The target is the type-2 KH domain of small ribosomal subunit protein uS3 from Helicobacter hepaticus. Its binding site combines an exposed strand edge with neighbouring helices and loops.

Target sequence: IRKFLKREMYYAGVSEFIIERAANKIRVTVVASRPGLIIGKKGVDIDKHKEALKKILHKEVFINIKEAK

The starting design, an 85-residue minibinder: ELEEIERLAREAARAFRRVVDADEDDENFSELFSDLLDRSLAALAALERAPEPIEIPLEDPEAGVDVTAVKDPDSATIRFRPLPN

Co-folded model of the target and the binder:
């Protein structure tokens, strides 16, 4: 059981990070094998960082977490 | 300029490596992700200040990260990927 759960968490790992600025928008894309595990554990913290960045940068910020295939 | 962009991109690459290496159930993950955001934004700002379109392929073998920084007339993009073993 423990080894099976560890394998599932391993596949949730981050494999790519992309940051892009176009016009007045900043888009951050995080590519992970199992993005739902990241969103479920850290989704509230990600939204906090997004709002803080909006206040500092005075720009729209989009954070996308995508599934790696 | 180019040296500043590369320096900031290497700092962001190291932050990215720390995020990749972190367990996702660790309280430090939020701090590591925030650091990655800060460093990558600094590198992106430096890249956007470049006077002309530019593409910088950069590998940081100590961090094990492949970085691609591209500035076009309308946009700037930095991509981080772990290097293969």

All structures and binding effects here are computed predictions, not experimental measurements. Each mutant is made from, and compared with, the best design so far, called the parent.

What does Glu24Pro/Ile78Val do, given that loop residue Glu24 touches target Ala12 and strand residue Ile78 pairs its backbone with target Ile19? It is predicted to be neutral, so the parent stays. Pro24 reaches target Leu37 as well as Ala12, and Val78 adds packing against Ile19, with no evident net gain.

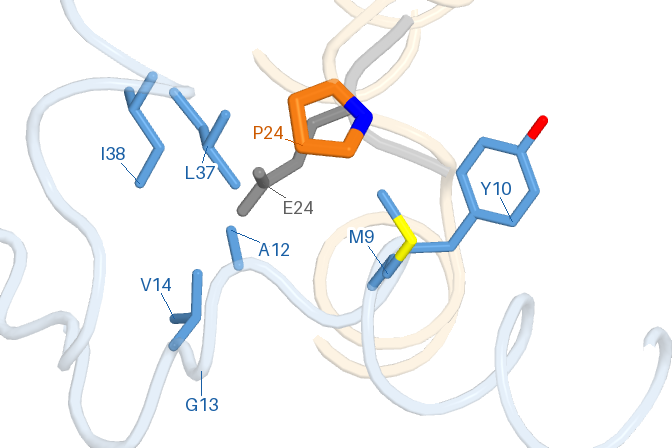
Glu24Pro near target Ala12 and Leu37, with the old side chain gray, the new one orange and target residues blue. Here and below, any dashes link polar atoms that lie close in one sampled model; some don't hold up in repeat predictions, and the text doesn't count them.

In the binder's second helix, Leu41 contacts target Ile19, Ile26 and Leu53, and Glu48 forms a salt bridge with target Arg21; what follows from Glu1Ser/Leu41Ala/Glu48His/Asp74Gly? The predicted effect is positive, and this becomes the parent. Ala41 only grazes the target, His48 meets Arg21 without a salt bridge, and loop positions 1 and 74 still make little or no contact. Binder Ser40 and Leu44 gain contacts, so the helix may settle better, though no change is isolated.

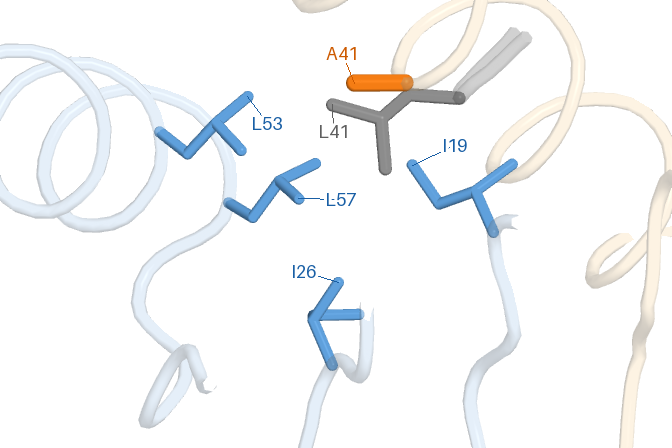
Leu41Ala beside target Ile19, Ile26, Leu53 and Leu57.

How does Phe16Ile/Phe29Leu/Ile78Phe/Arg79Thr fare, where Phe16 covers target Val14, Glu16 and Phe17, Phe29 meets target Ala12 and Ile38, and Arg79 pairs with target Glu16? It is predicted to be deleterious and is dropped. Ile16 retains only Phe17, Leu29 shifts to target Leu37, and Thr79 loses the salt bridge, while Phe78 keeps its backbone bond. Reduced aromatic coverage and lost charge pairing may both contribute.

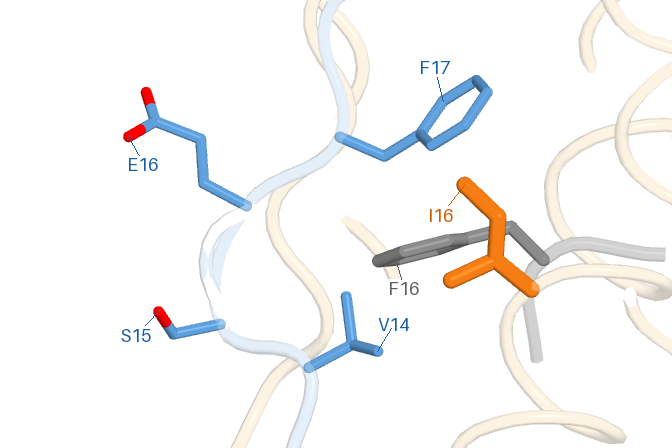
Phe16Ile beside target Val14, Glu16 and Phe17.

With Glu24 now against target Tyr10 and Leu37, and helical Ser30 brushing target Asp45 and His49, what comes of Glu24Pro/Ser30Asp? The pair is predicted to be beneficial and is carried forward. Pro24 keeps the Leu37 contact, and Asp30 hydrogen-bonds to His49. That bond is the likelier cause, since proline appeared earlier in a neutral mutant.

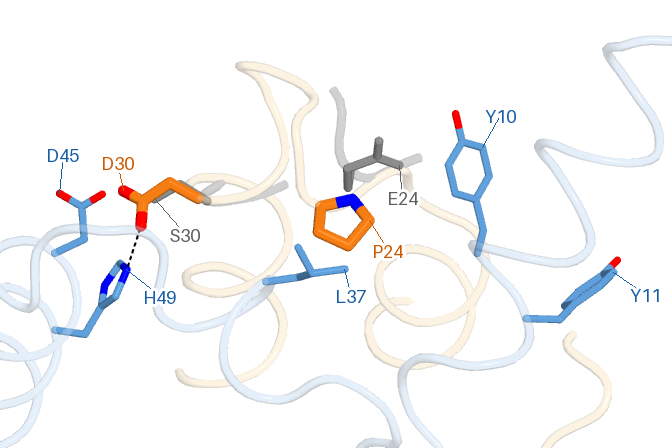
Glu24Pro/Ser30Asp with target Tyr10, Leu37, Asp45 and His49.

What about Asp23Ser/Pro24Glu/Asp30Ser/His48Glu, which reverses three adopted changes and replaces Asp23, a hydrogen-bond partner of target Tyr10? The predicted effect is negligible, and the parent stands. Ser30 loses the bond to target His49, but Glu24 bonds to the Tyr10 backbone and pairs with target Arg34, while Glu48 pairs with target Arg21. Gains and losses plausibly cancel.

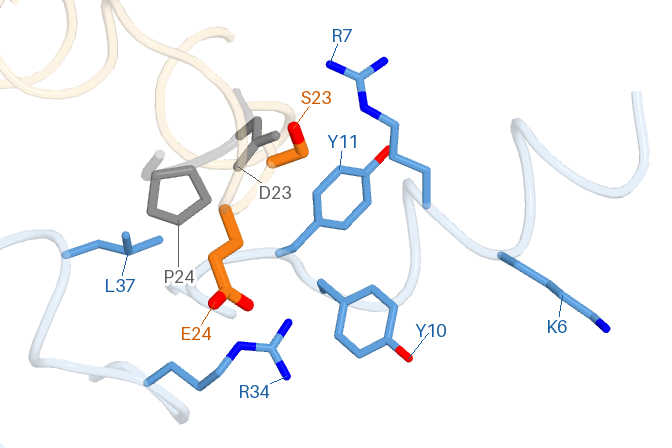
Asp23Ser/Pro24Glu among target Tyr10, Tyr11, Arg34 and Leu37.

Pro24 rests on target Leu37, and strand residue Phe80 meets target Phe17 through backbone and side chain; how does Pro24Trp/Phe80Lys turn out? It is predicted to be strongly deleterious and is discarded. The binder cannot be placed reliably, so contacts offer no explanation. A charge beside Phe17 or a bulky ring in the loop could be responsible.

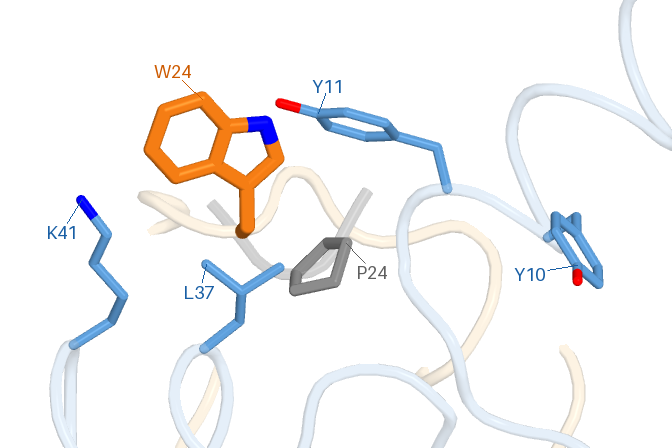
Pro24Trp with target Tyr10, Tyr11, Leu37 and Lys41.

What happens with Asp30Arg/Ser40Ala, when Asp30 bonds to target His49 and Ser40 lies against target Phe17 and Ile19? The predicted effect is negative, so neither change is kept. Ala40 holds the same contacts, while Arg30 trades the His49 bond for a salt bridge with target Asp45, apparently a poor exchange.

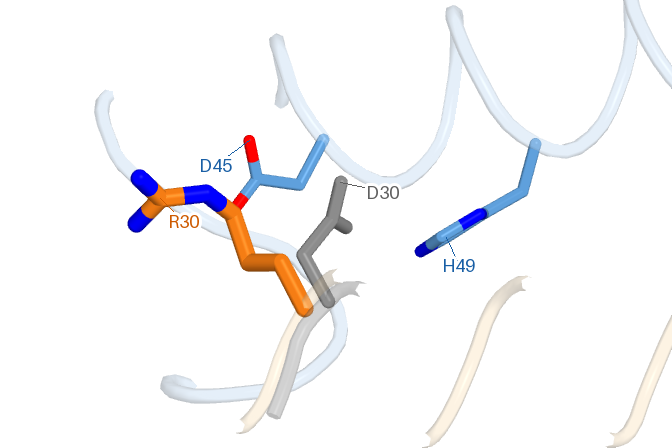
Asp30Arg beside target Asp45 and His49.

Binder Leu37 nestles among target Phe17, Val28, His49 and Leu53, Phe29 touches target Ile38, and Asp23 bonds to target Tyr10; what does Ala22Met/Asp23Val/Phe29Asp/Leu37Ala do? Its predicted effect is strongly negative, leaving the parent in place. Ala37 reaches only Leu53, and the hydrogen bonds to Tyr10 and His49 disappear, although Asp29 pairs with target Lys42. Hollowing out the hydrophobic interface is probably part of the cost.

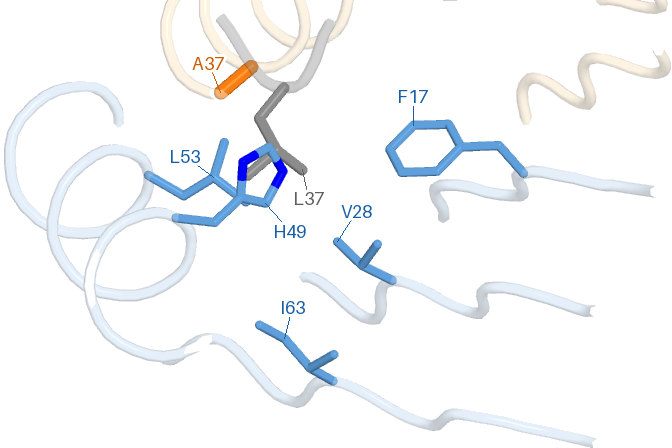
Leu37Ala facing target Phe17, Val28, His49 and Leu53.

And Phe33Val/Ser75Asp, where helical Phe33 spans target Val30 and His49, and strand residue Ser75 touches target Ala22? This mutant is predicted to be strongly deleterious and is set aside. Asp75 still touches Ala22, but Val33 falls short of Val30, and contacts with the target strand are lost elsewhere. The large ring may help seat the binder.

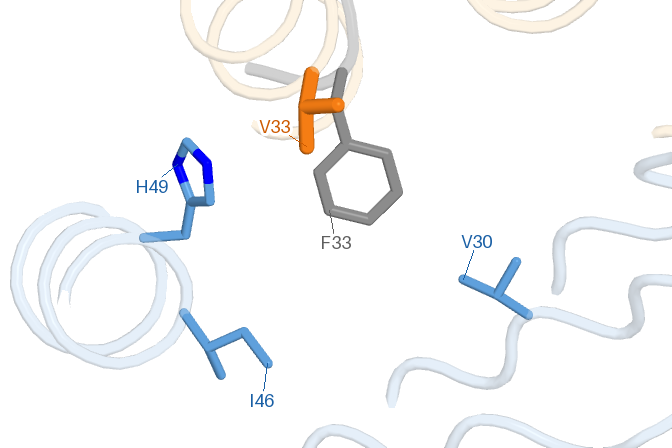
Phe33Val near target Val30, Ile46 and His49.

His48 leans on target Arg21 and Ile78 bonds to the backbone of target Ile19, so what results from His48Asp/Ile78Val? A positive predicted effect makes this the parent. Asp48 adds a salt bridge to Arg21, and Val78 preserves the strand pairing. The complementary charge is a plausible reason, though valine may contribute.

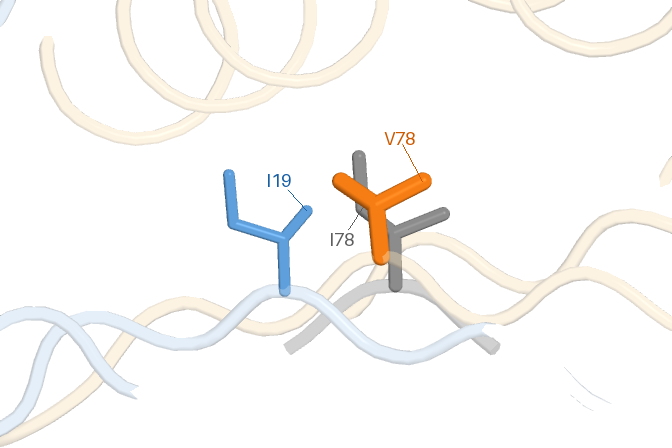
Ile78Val beside target Ile19.

How does Arg17Trp/Ala41Thr/Leu44Gly/Ser75Asn compare, given that Ala41 touches target Leu57, Leu44 covers target Ile19 and Glu20, and Ser75 meets target Ala22? The predicted effect is strongly negative, and the parent is retained. Thr41 adds target Leu53 and Trp17 makes no steady contact, but Gly44 and Asn75 merely skim the surface. Glycine probably both removes packing and loosens the helix.

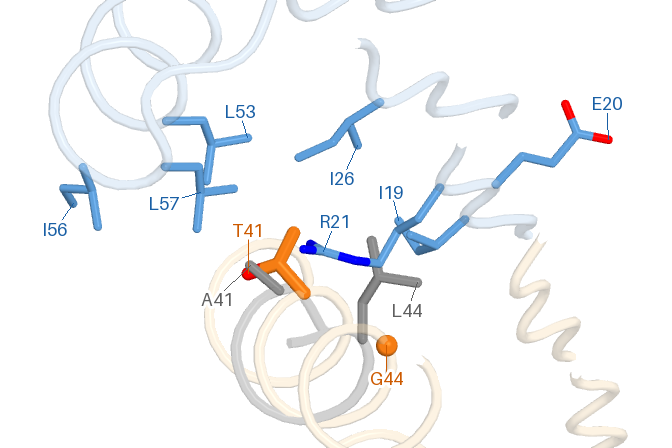
Ala41Thr/Leu44Gly with target Ile19, Glu20, Arg21, Leu53 and Leu57.

What is the effect of Asp23Ser/Ala45Gln/Asp66Leu/Phe80Leu, with Asp23 now grazing target Lys6 and Tyr10, Ala45 grazing target Leu57, Asp66 off the interface and Phe80 on target Phe17? It is predicted to be beneficial, and all four changes are adopted. Ser23 bonds to the Tyr10 backbone, Gln45 lies against Leu57, and Leu80 keeps the Phe17 contacts. The closer fit at 23 and 45 may explain the gain, as Leu66 makes no steady contact.

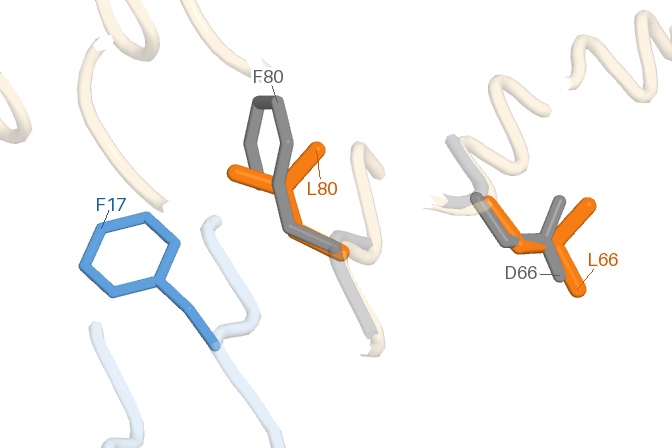
Asp66Leu/Phe80Leu shown with target Phe17.

Ser23 bonds to the backbone of target Tyr10 and Ser40 sits against target Phe17; what does Ser23Ile/Ser40Phe bring? The predicted effect is negative, so both serines stay. Ile23 touches Tyr10 without the bond. Phe40 adds target Ile18 and Ile19, but binder Leu37, Leu44 and Thr77 lose contacts, suggesting that the ring crowds its neighbours.

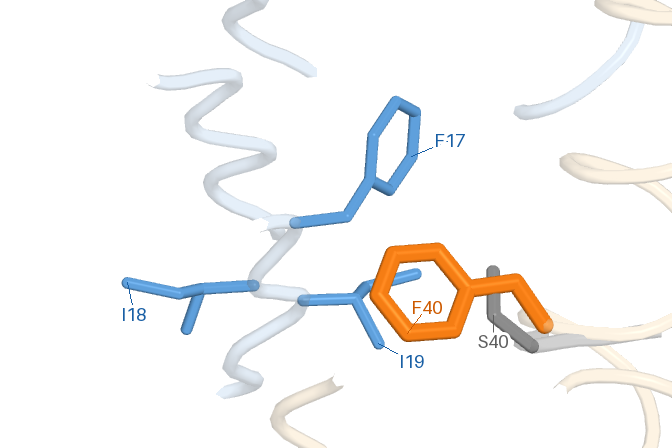
Ser40Phe against target Phe17, Ile18 and Ile19.

Asp30 now engages target Val44, Asp45, Lys48 and His49, and Gln45 touches target Leu57; how does Ile5Val/Ala22Gly/Asp30Ser/Gln45Arg fare? It is predicted to be deleterious and is not kept. Arg45 gains a bond to the backbone of target Ile56, and positions 5 and 22 make no steady contact. Ser30 gives up aspartate's hydrogen bonds and its salt bridge to Lys48, the likeliest cost.

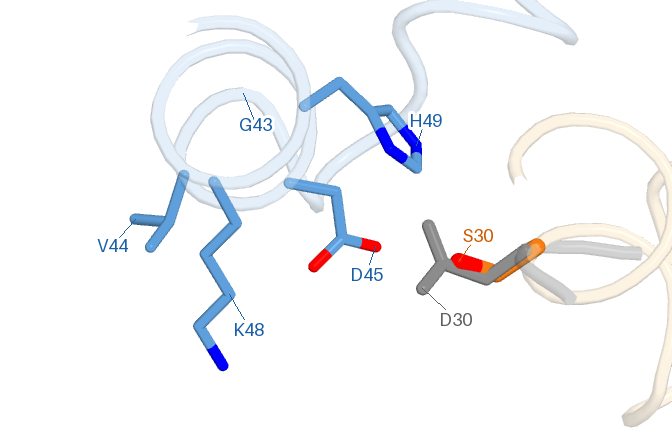
Asp30Ser near target Val44, Asp45, Lys48 and His49.

What if the same aspartate is replaced within Glu6Ile/Asp30Ser/Val78Ile/Leu80Phe, where Val78 and Leu80 pair with target Ile19 and Phe17? The predicted effect is negative, and the parent remains. Strand pairing persists, Ile6 makes no steady contact, and Ser30 bonds to the backbone of target Gly43. That bond seems a poor substitute for aspartate's polar network.

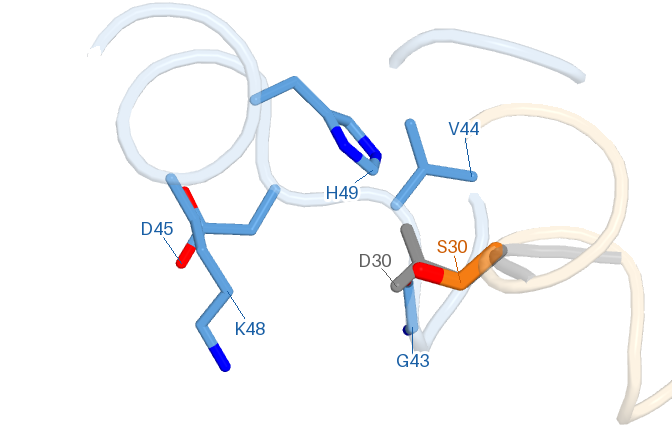
Asp30Ser with target Gly43, Asp45, Lys48 and His49.

With Asp48 paired to target Arg21 and Leu80 against target Phe17, what does Asp48Glu/Leu80Phe do? It is predicted to be neutral, leaving the parent unchanged. Glu48 keeps the salt bridge and Phe80 the Phe17 contacts, so both positions appear to accept similar side chains.

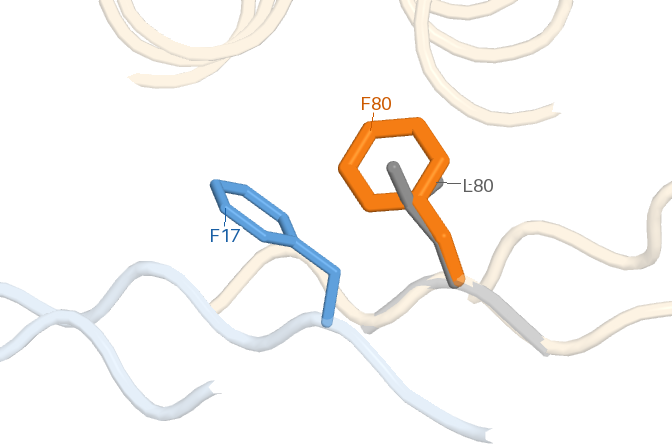
Leu80Phe beside target Phe17.

The best design overall is the parent formed by Asp23Ser/Ala45Gln/Asp66Leu/Phe80Leu. It has a confidently modelled interface and is predicted to be far better than the start.

Its sequence: SLEEIERLAREAARAFRRVVDASPDDENFDELFSDLLDRSAAALQALDRAPEPIEIPLEDPEAGVLVTAVKDPGSATVRLRPLPN

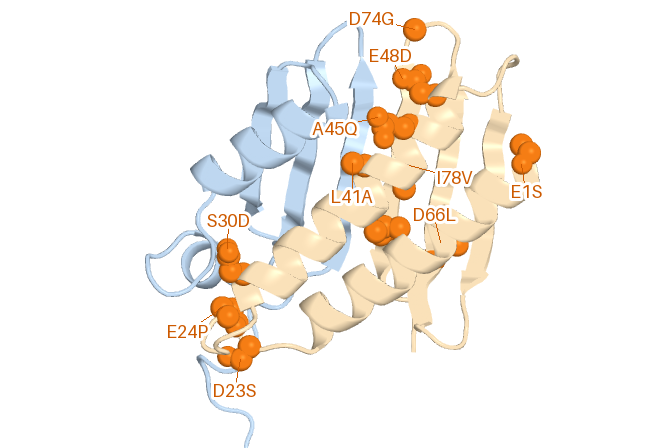
The final complex, with the target pale blue, the binder pale orange and side chains that differ from the start as orange spheres.

The predictions favor a binder strand whose positions 76, 78 and 80 pair with the backbone of target Arg21, Ile19 and Phe17, with valine or isoleucine at 78, leucine or phenylalanine at 80, and Arg79 opposite target Glu16. Large hydrophobic binder residues Phe16, Phe33, Leu37 and Leu44 appear to carry the packing, alongside small ones at 40 and 41. Around them, the favored polar residues are Asp30 facing target Lys48 and His49, an acid at 48 facing target Arg21, and Ser23 at the backbone of target Tyr10.

Because the changes came in groups, these assignments are inferences. The predictions disfavor mutants that shrink the large hydrophobic residues, put lysine at 80 or a bulky ring at 40, or give up Asp30 without compensating contacts.